A nanobody against a response regulator receiver domain

The starting design was a nanobody of 113 residues, set against a helix and neighbouring loops of a response regulator receiver domain-containing protein from Reichenbachiellaceae.

Target: MKKLKCVLLIDDDKDCNFLQKRTILRSTWVEYVEVARNGEMALEILKKAKFTPELIFLDINMPKMNGWEFLNELKKIKDTFEKKIVVIMLSSSLNPDDRVLAETYDIVGGFQSKYLDEASLKQILVDHFPTRFDFQQKASR

Starting nanobody: QVQLQESGGGLVQPGGSLRLSCAASGTISSLFFMGWYRQAPGKERELVASINDGGDAFYAESVEGRFTISRDNVKNTLYLQMNSLKPEDTAMYYCRDFIANSWGQGTQVTVSS

Modelled complex:
């Protein structure tokens, strides 16, 4: 099993970032977690990143640059990165209109509630990084 | 949508115990990702404990070993058991649903001789 090098959390809530970062690191499937408290900070991190985040968790409702505005900026620069980036959008309400809009972005790999535990992280990794995260090792033996 | 109401606060002596409750109600109530915060006079509100759906709990260093967060999904109630209380635990205590981003109105805990 080969870890993801870097995950980026984008959420204006410092406690949500802290707790989600803790969950991701305790899983041992990710080496580094970067945190941005708004879309502008996230773009700066991406431009200066030593390790391109392969997975981004993006809160929709943020001040300054909201999640949709960040996605639009990310689309403009996504081809400058050496690795494909998967965005999982997080919403407190799971608004059906927001889900439909999120699906129009090809970089968005998922849309779910603002809830991340070890089990949900595992499912995201299996779904989007199947060559690195094959939890069927017992079955293959 | 989610409404939260804390109870169980009060005046207690140092070394004493209290159990806080946070009753959740409304059209949708999950208790999947919940926390307790506290705010002492003149200080910022701080995260004290949290619990996720898998039951993994976080505790601030200042309360670890003395406080226990738990939930009862049948009663839609979050709990904070506070033991070995100290004067520095004096604060207004709030519960929070992180998914709904909902807060209760708070319950006062005062630890004094």
């Amino acid at each position: 099993m080969k870890k993801l090098k870097c995950v980026l959390l984008i959420d204006d809530d410092k406690d949500c970032n802290f707790l989600q970062k803790r969950t991701i690191l305790r899983s041992t499937w990710v080496e580094y977690v970067e945190v941005a408290r708004n879309g502008e900070m996230a773009l700066e991190i991406l431009k200066k990143a030593k390790f391109t985040p392969e997975l981004i968790f993006l809160d929709i409702n943020m001040p300054k640059m909201n999640g949709w505005e960040f996605l639009n900026e990310l689309k403009k620069i996504k081809d400058t990165f050496e690795k494909k980036i998967v965005v999982i959008m997080l919403s407190s309400s799971l608004n059906p209109d927001d889900r439909v809009l999120a699906e129009t972005y090809d970089i968005v790999g998922g849309f779910q509630s603002k809830y991340l535990d070890e089990a949900s992280l595992k499912q995201i990794l299996v779904d989007h990084f199947p060559t690195r995260f094959d939890f069927q090792q017992k079955a293959s033996r | 949508q989610v409404q939260l109401q804390e109870s169980g606060g009060g005046l207690v002596q140092p070394g004493g115990s209290l159990r806080l409750s946070c009753a959740a109600s409304g059209t949708i109530s999950s208790l999947f990702f919940m926390g307790w915060y506290r705010q002492a006079p003149g200080k910022e509100r701080e995260l004290v404990a949290s619990i996720n759906d898998g039951g993994d709990a976080f505790y601030a260093e200042s309360v670890e070993g003395r406080f226990t967060i738990s939930r009862d999904n049948v009663k839609n109630t979050l709990y904070l058991q506070m033991n070995s209380l100290k004067p520095e635990d004096t604060a207004m205590y709030y519960c929070r649903d992180f998914i709904a981003n909902s807060w209760g109105q708070g319950t006062q805990v005062t630890v004094s001789s």

Every structure and change in binding described here came from computation, not experiment. Residues are numbered sequentially along each chain, not by an antibody scheme.

The binder's Phe33, Leu47, Ser50, Phe58 and Phe98 surrounded the target's Leu19. Phe58 also touched the target's Phe18 and Arg22, and Phe98 its Cys16. The binder's Tyr37 hydrogen-bonded to Asp15 and its Ala57 backbone to Arg22, while salt bridges joined its Arg96 to Asp13 and its Asp56 to Arg22 and Arg26. The target's Tyr115 lay against the binder's Phe32, Ile99 and Asp53, the last hydrogen-bonding to it close to the target's Asp117.

Each trial made swaps in the parent, the best design so far, and was compared with it.

In the first trial, Phe33Met/Asp56Glu/Phe58Arg was predicted to impair binding severely. The variant could not be placed reliably, so its contacts were unknown. It had given up two rings beside the target's Leu19 and lengthened the acid that paired with Arg22 and Arg26. An arginine at binder position 58 would also face Arg22, a plausible source of repulsion.

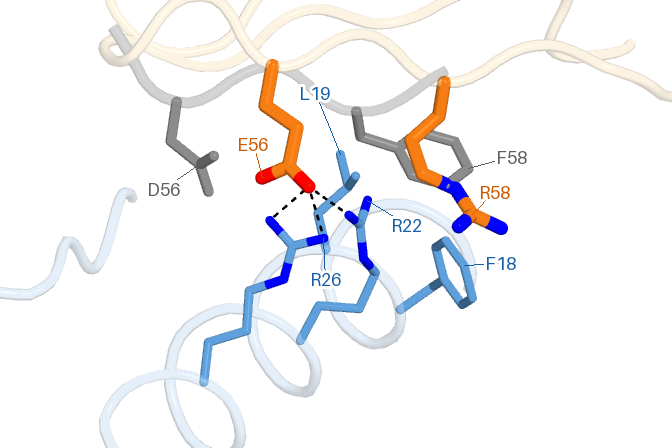
Phe58Arg and Asp56Glu near the target's Phe18, Leu19, Arg22 and Arg26, with old side chains gray, new ones orange and target residues blue. Each close-up shows one of several predicted models, with close polar atoms joined by dashes; some don't hold up in repeat predictions, and the text doesn't count them.

When Asp53Trp/Phe58Gln/Arg96Lys was applied, predicted binding went far down, again without a trustworthy placement. Glutamine offers little to replace a ring lying on the target's Phe18 and Leu19. Lysine kept the charge for Asp13 with less reach, and tryptophan added bulk beside Tyr115. Any of these could have contributed.

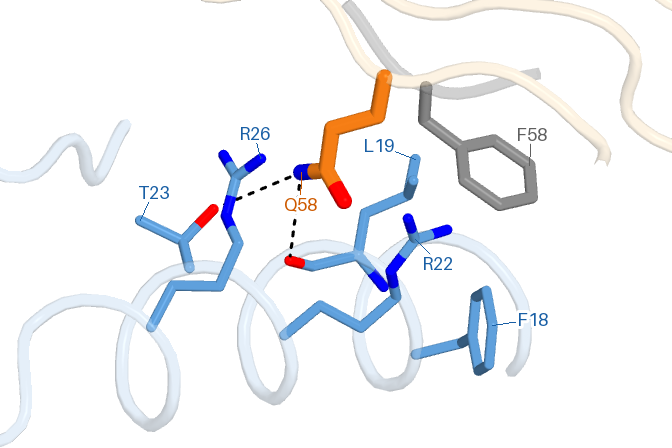
Phe58Gln with the target's Phe18, Leu19, Arg22, Thr23 and Arg26.

Once Ser50Trp/Asp56Tyr/Phe98Tyr was made, the modelled interaction was badly undermined, and no clear arrangement emerged. Tryptophan may have been too large for serine's place against the target's Leu19. Tyr56 had no charge for the target's arginines, and Tyr98 brought a hydroxyl to a largely nonpolar contact.

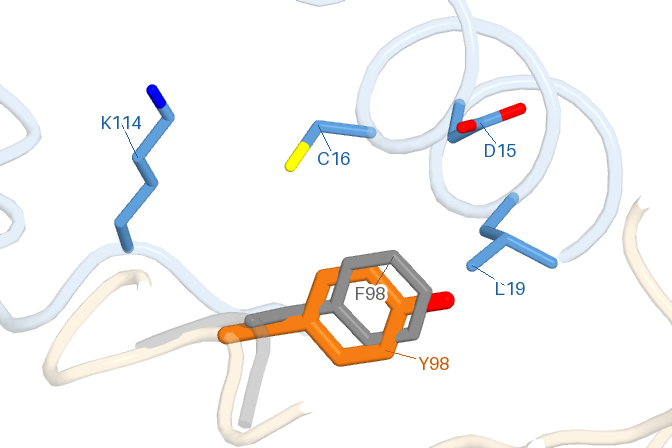
Phe98Tyr with the target's Asp15, Cys16, Leu19 and Lys114.

The Phe33Leu/Asp53Ser/Ala57Thr swaps were about neutral for predicted affinity. Ser53 kept the hydrogen bond to the target's Tyr115 without a negative charge beside Asp117, Thr57 kept the backbone bond to Arg22, and the binder's Ile99 gained contact with Lys114. Leu33, however, only grazed Leu19. Gains and losses may have cancelled, and the starting design remained the parent.

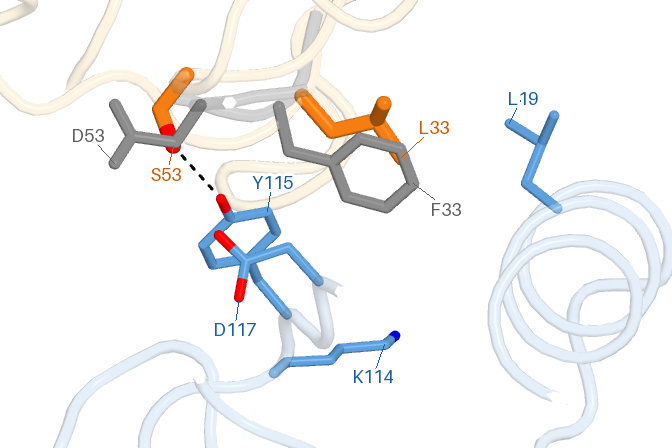
Asp53Ser and Phe33Leu with the target's Leu19, Lys114, Tyr115 and Asp117.

Predicted binding after Asp53Met/Arg96Tyr/Phe98Glu was much weaker, with the binder's position unresolved. Methionine could not repeat the side-chain hydrogen bond to the target's Tyr115, nor tyrosine the salt bridge to Asp13. Glutamate replaced the ring on Cys16 and Leu19 with a charge near the target's acids, probably a poor match.

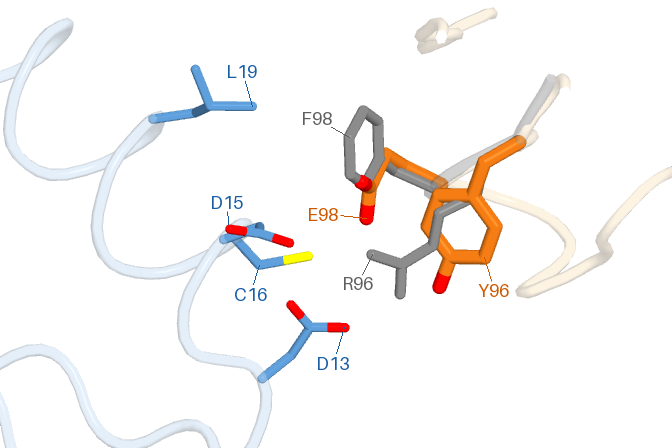
Phe98Glu and Arg96Tyr, laid onto the parent's pose, with the target's Asp13, Asp15, Cys16 and Leu19.

Introduced together, Phe32Lys/Met34Leu/Phe58Tyr improved predicted binding. Lys32 lay against the target's Tyr115 as phenylalanine had, presumably through its hydrocarbon stem. Tyr58 preserved the ring's contacts with Phe18, Leu19 and Arg22, and position 34 made no lasting target contact before or after. These contacts did not explain the gain or single out a swap. All three were carried forward in the new parent.

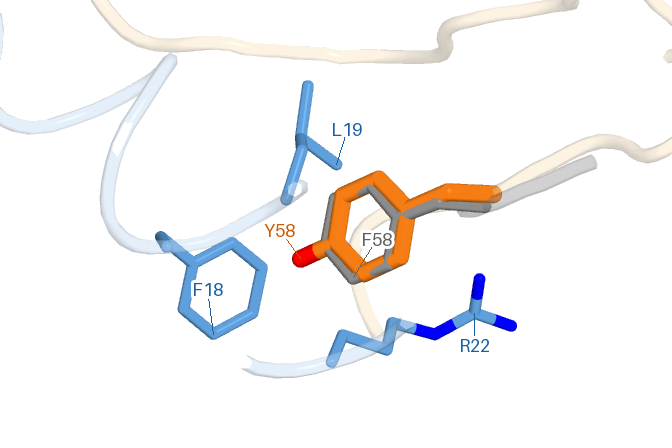
Phe58Tyr with the target's Phe18, Leu19 and Arg22.

With Asp53Ser/Ala57Thr/Ala100Ser applied, predicted binding went up. Asp53 had hydrogen-bonded to the target's Tyr115 while facing the like charge of Asp117. Ser53 instead rested against Tyr115 and hydrogen-bonded to Asp117, as did the backbone of the binder's Gly54. Thr57 made a backbone bond to Arg22, which alanine had only brushed in this parent. Position 100 stayed off the target, and Phe33 lost a contact it had in the parent with Tyr115.

Trading repulsion for hydrogen bonds was a likely benefit, though no swap was isolated. The same swaps at 53 and 57 had brought no net gain earlier, alongside Phe33Leu and on a different parent. This variant became the parent.

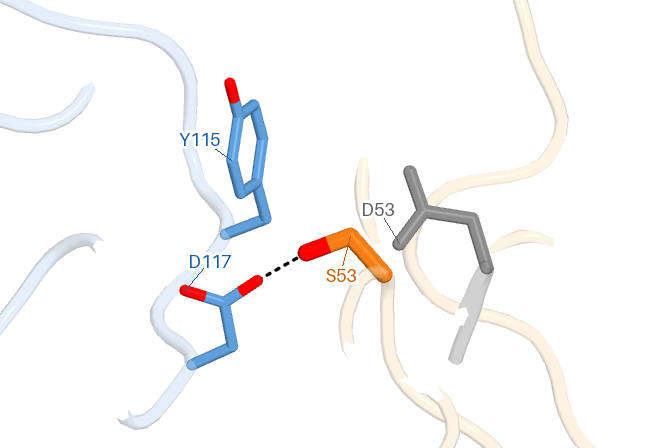
Asp53Ser with the target's Tyr115 and Asp117.

Once Ile28Val/Phe33Leu/Asn52Thr was made, the modelled interaction stayed about as strong as the parent's. Leu33 touched the target's Tyr115 instead of Leu19. Thr52 also settled on Tyr115, where asparagine had skimmed Thr23, Leu116 and Asp117. The binder's Lys32 traded Tyr115 for a hydrogen bond to Ser113, the bonds from Ser53 and Gly54 to Asp117 disappeared, and position 28 remained uninvolved. The new contacts apparently just offset the old, so the parent was kept.

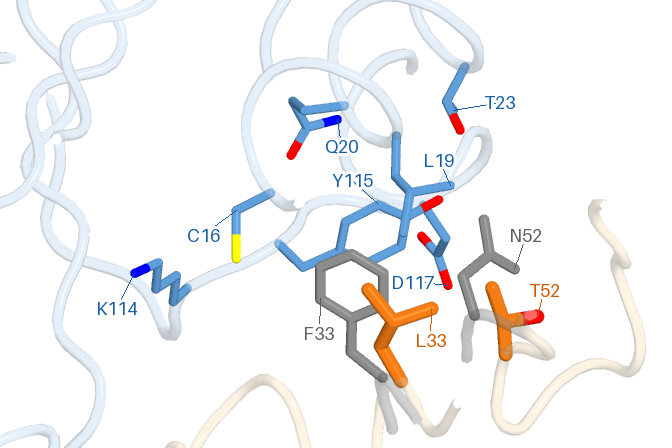
Phe33Leu and Asn52Thr with the target's Cys16, Leu19, Gln20, Thr23, Lys114, Tyr115 and Asp117.

The Phe33Tyr/Ser50Gly/Ser53His swaps greatly reduced predicted affinity. Tyr33 reached both Leu19 and Tyr115 on the target, but Gly50 gave up serine's contact with Leu19, and His53 held neither Tyr115 nor Asp117. The Gly54 backbone bond to Asp117 went too. The two small serines seemed to fit where glycine offered too little and histidine perhaps too much.

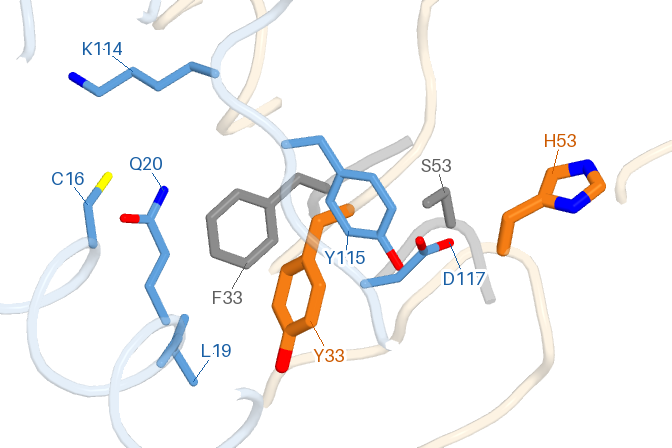
Phe33Tyr and Ser53His with the target's Cys16, Leu19, Gln20, Lys114, Tyr115 and Asp117.

Binding after Gly54Tyr/Asp56Tyr/Phe98Trp was computed to be far weaker, and no dependable complex formed. A large side chain at 54 may have disturbed the backbone that bonded to the target's Asp117. The charge for Arg22 and Arg26 was gone, and tryptophan may have crowded Cys16 and Leu19.

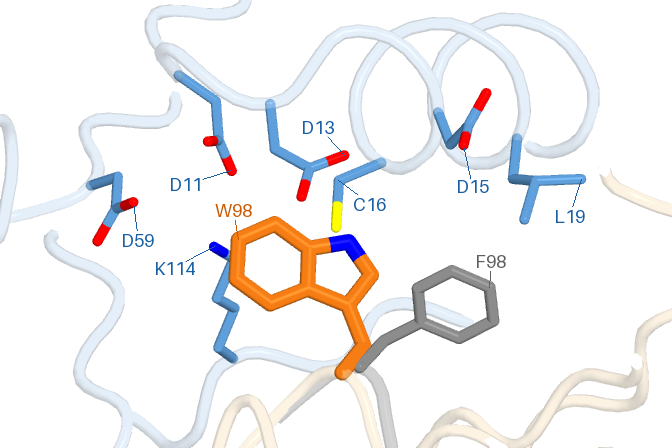
Phe98Trp, laid onto the parent's pose, with the target's Asp11, Asp13, Asp15, Cys16, Leu19, Asp59 and Lys114.

Introducing Ser50Phe/Tyr58Asn/Phe98Tyr sharply impaired predicted binding and left the placement uncertain. All three parent residues had touched the target's Leu19. Adding bulk at 50, removing the ring at 58 and adding polarity at 98 probably spoiled the fit around that leucine.

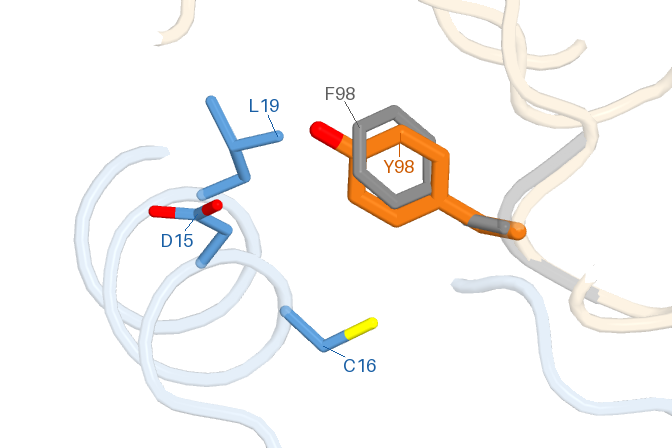
Phe98Tyr, laid onto the parent's pose, with the target's Asp15, Cys16 and Leu19.

When Phe33Tyr/Asp56Glu/Phe98Leu was applied, predicted binding went down. Tyr33 again touched the target's Leu19 and Tyr115. But Glu56 paired with Arg26 alone, losing Arg22, and Leu98 kept Cys16 while losing Leu19. The binder's Ser53 shifted its hydrogen bond from Asp117 to Tyr115, and Gly54 also released Asp117. Preserving charge or hydrophobicity was apparently insufficient when length and shape changed.

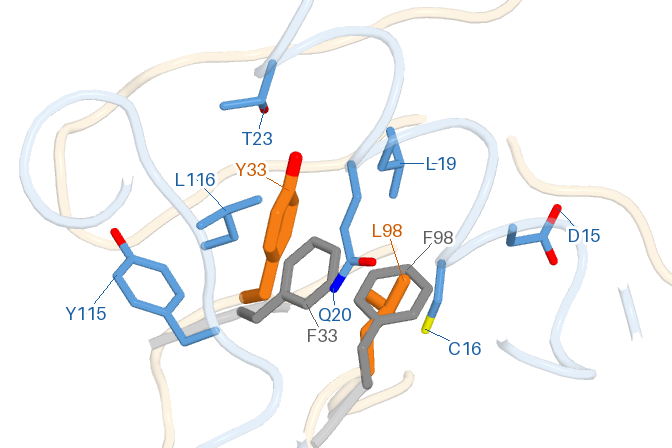
Phe33Tyr and Phe98Leu with the target's Asp15, Cys16, Leu19, Gln20, Thr23, Tyr115 and Leu116.

Once Phe33Arg/Gly54Asp/Tyr58Lys was made, the predicted interaction was heavily undermined, with no settled pose. Charges replaced two rings on the target's Leu19. In the parent's arrangement, Lys58 would face the target's Arg22 and Asp54 its Asp117, so like charges may have added to the cost.

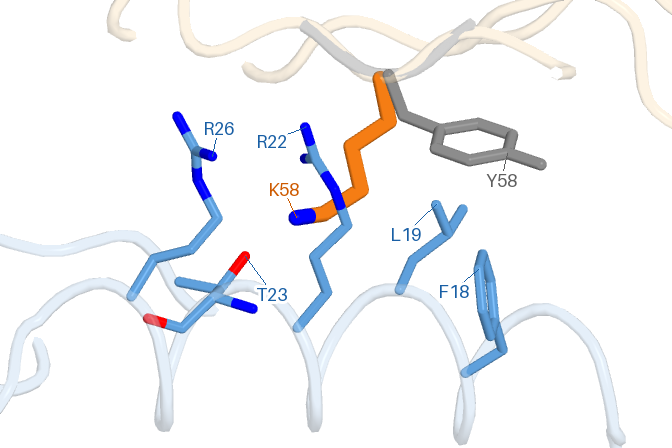
Tyr58Lys, laid onto the parent's pose, with the target's Phe18, Leu19, Arg22, Thr23 and Arg26.

The Arg96Val/Phe98Leu/Ile99Leu swaps cut predicted affinity steeply, and the variant could not be docked convincingly. Valine could not form the salt bridge to the target's Asp13, and leucine at 98 had already fallen short of Leu19 in another variant. The effect of reshaping residue 99 against Tyr115 could not be separated from these.

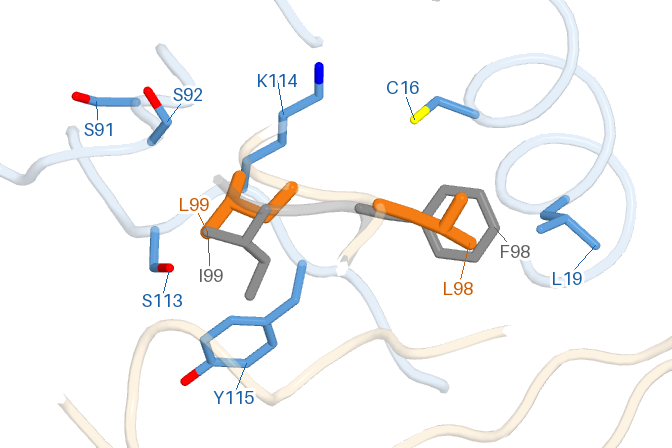
Ile99Leu and Phe98Leu, laid onto the parent's pose, with the target's Cys16, Leu19, Ser91, Ser92, Ser113, Lys114 and Tyr115.

Modelled binding after Phe33Tyr/Tyr58Gln/Phe98Asp was far weaker, without a credible arrangement. Tyr33 had maintained contact with the target's Leu19 in other variants, so suspicion fell mainly on the loss of the rings at 58 and 98, which had covered Phe18, Leu19 and Cys16.

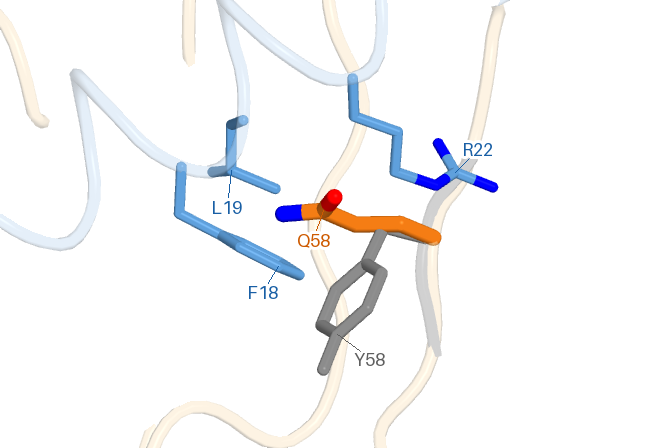
Tyr58Gln, laid onto the parent's pose, with the target's Phe18, Leu19 and Arg22.

The best design overall came from the seventh trial and carried Phe32Lys/Met34Leu/Asp53Ser/Ala57Thr/Phe58Tyr/Ala100Ser. Its interface was modelled with confidence, and its predicted binding was far better than the start's.

Final nanobody: QVQLQESGGGLVQPGGSLRLSCAASGTISSLKFLGWYRQAPGKERELVASINSGGDTYYAESVEGRFTISRDNVKNTLYLQMNSLKPEDTAMYYCRDFISNSWGQGTQVTVSS

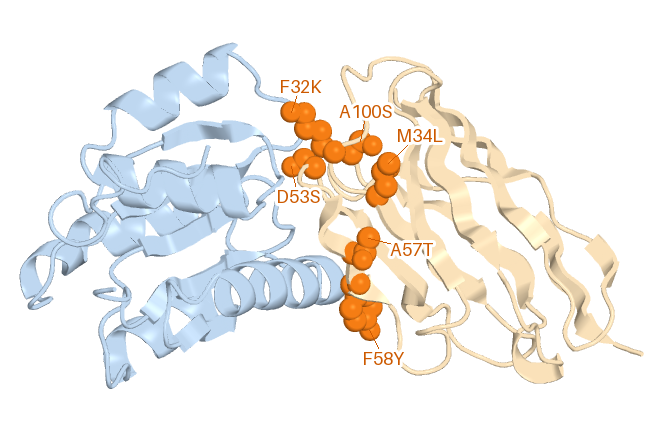
The final complex, with the target pale blue, the binder pale orange and side chains that differ from the start as orange spheres.

Since swaps always came in groups, the lessons for single positions remained inferences. The predictions favored a close, mostly nonpolar fit around the target's Leu19, with phenylalanine at binder position 98, tyrosine or phenylalanine at 58 and a small serine at 50. Position 33 accepted leucine as well as phenylalanine, and the framework's Tyr37 and Leu47 were never varied. Around this core they favored Arg96 for the target's Asp13, Asp56 for Arg22 and Arg26, a backbone bond from Thr57 to Arg22, small uncharged Ser53 and Gly54 for Asp117, and Lys32 and Ile99 against Tyr115. They argued against losing the rings at 58 or 98, adding bulk at 50, 53 or 54, altering either salt-bridging residue, and placing like charges opposite the target's Arg22 or Asp117.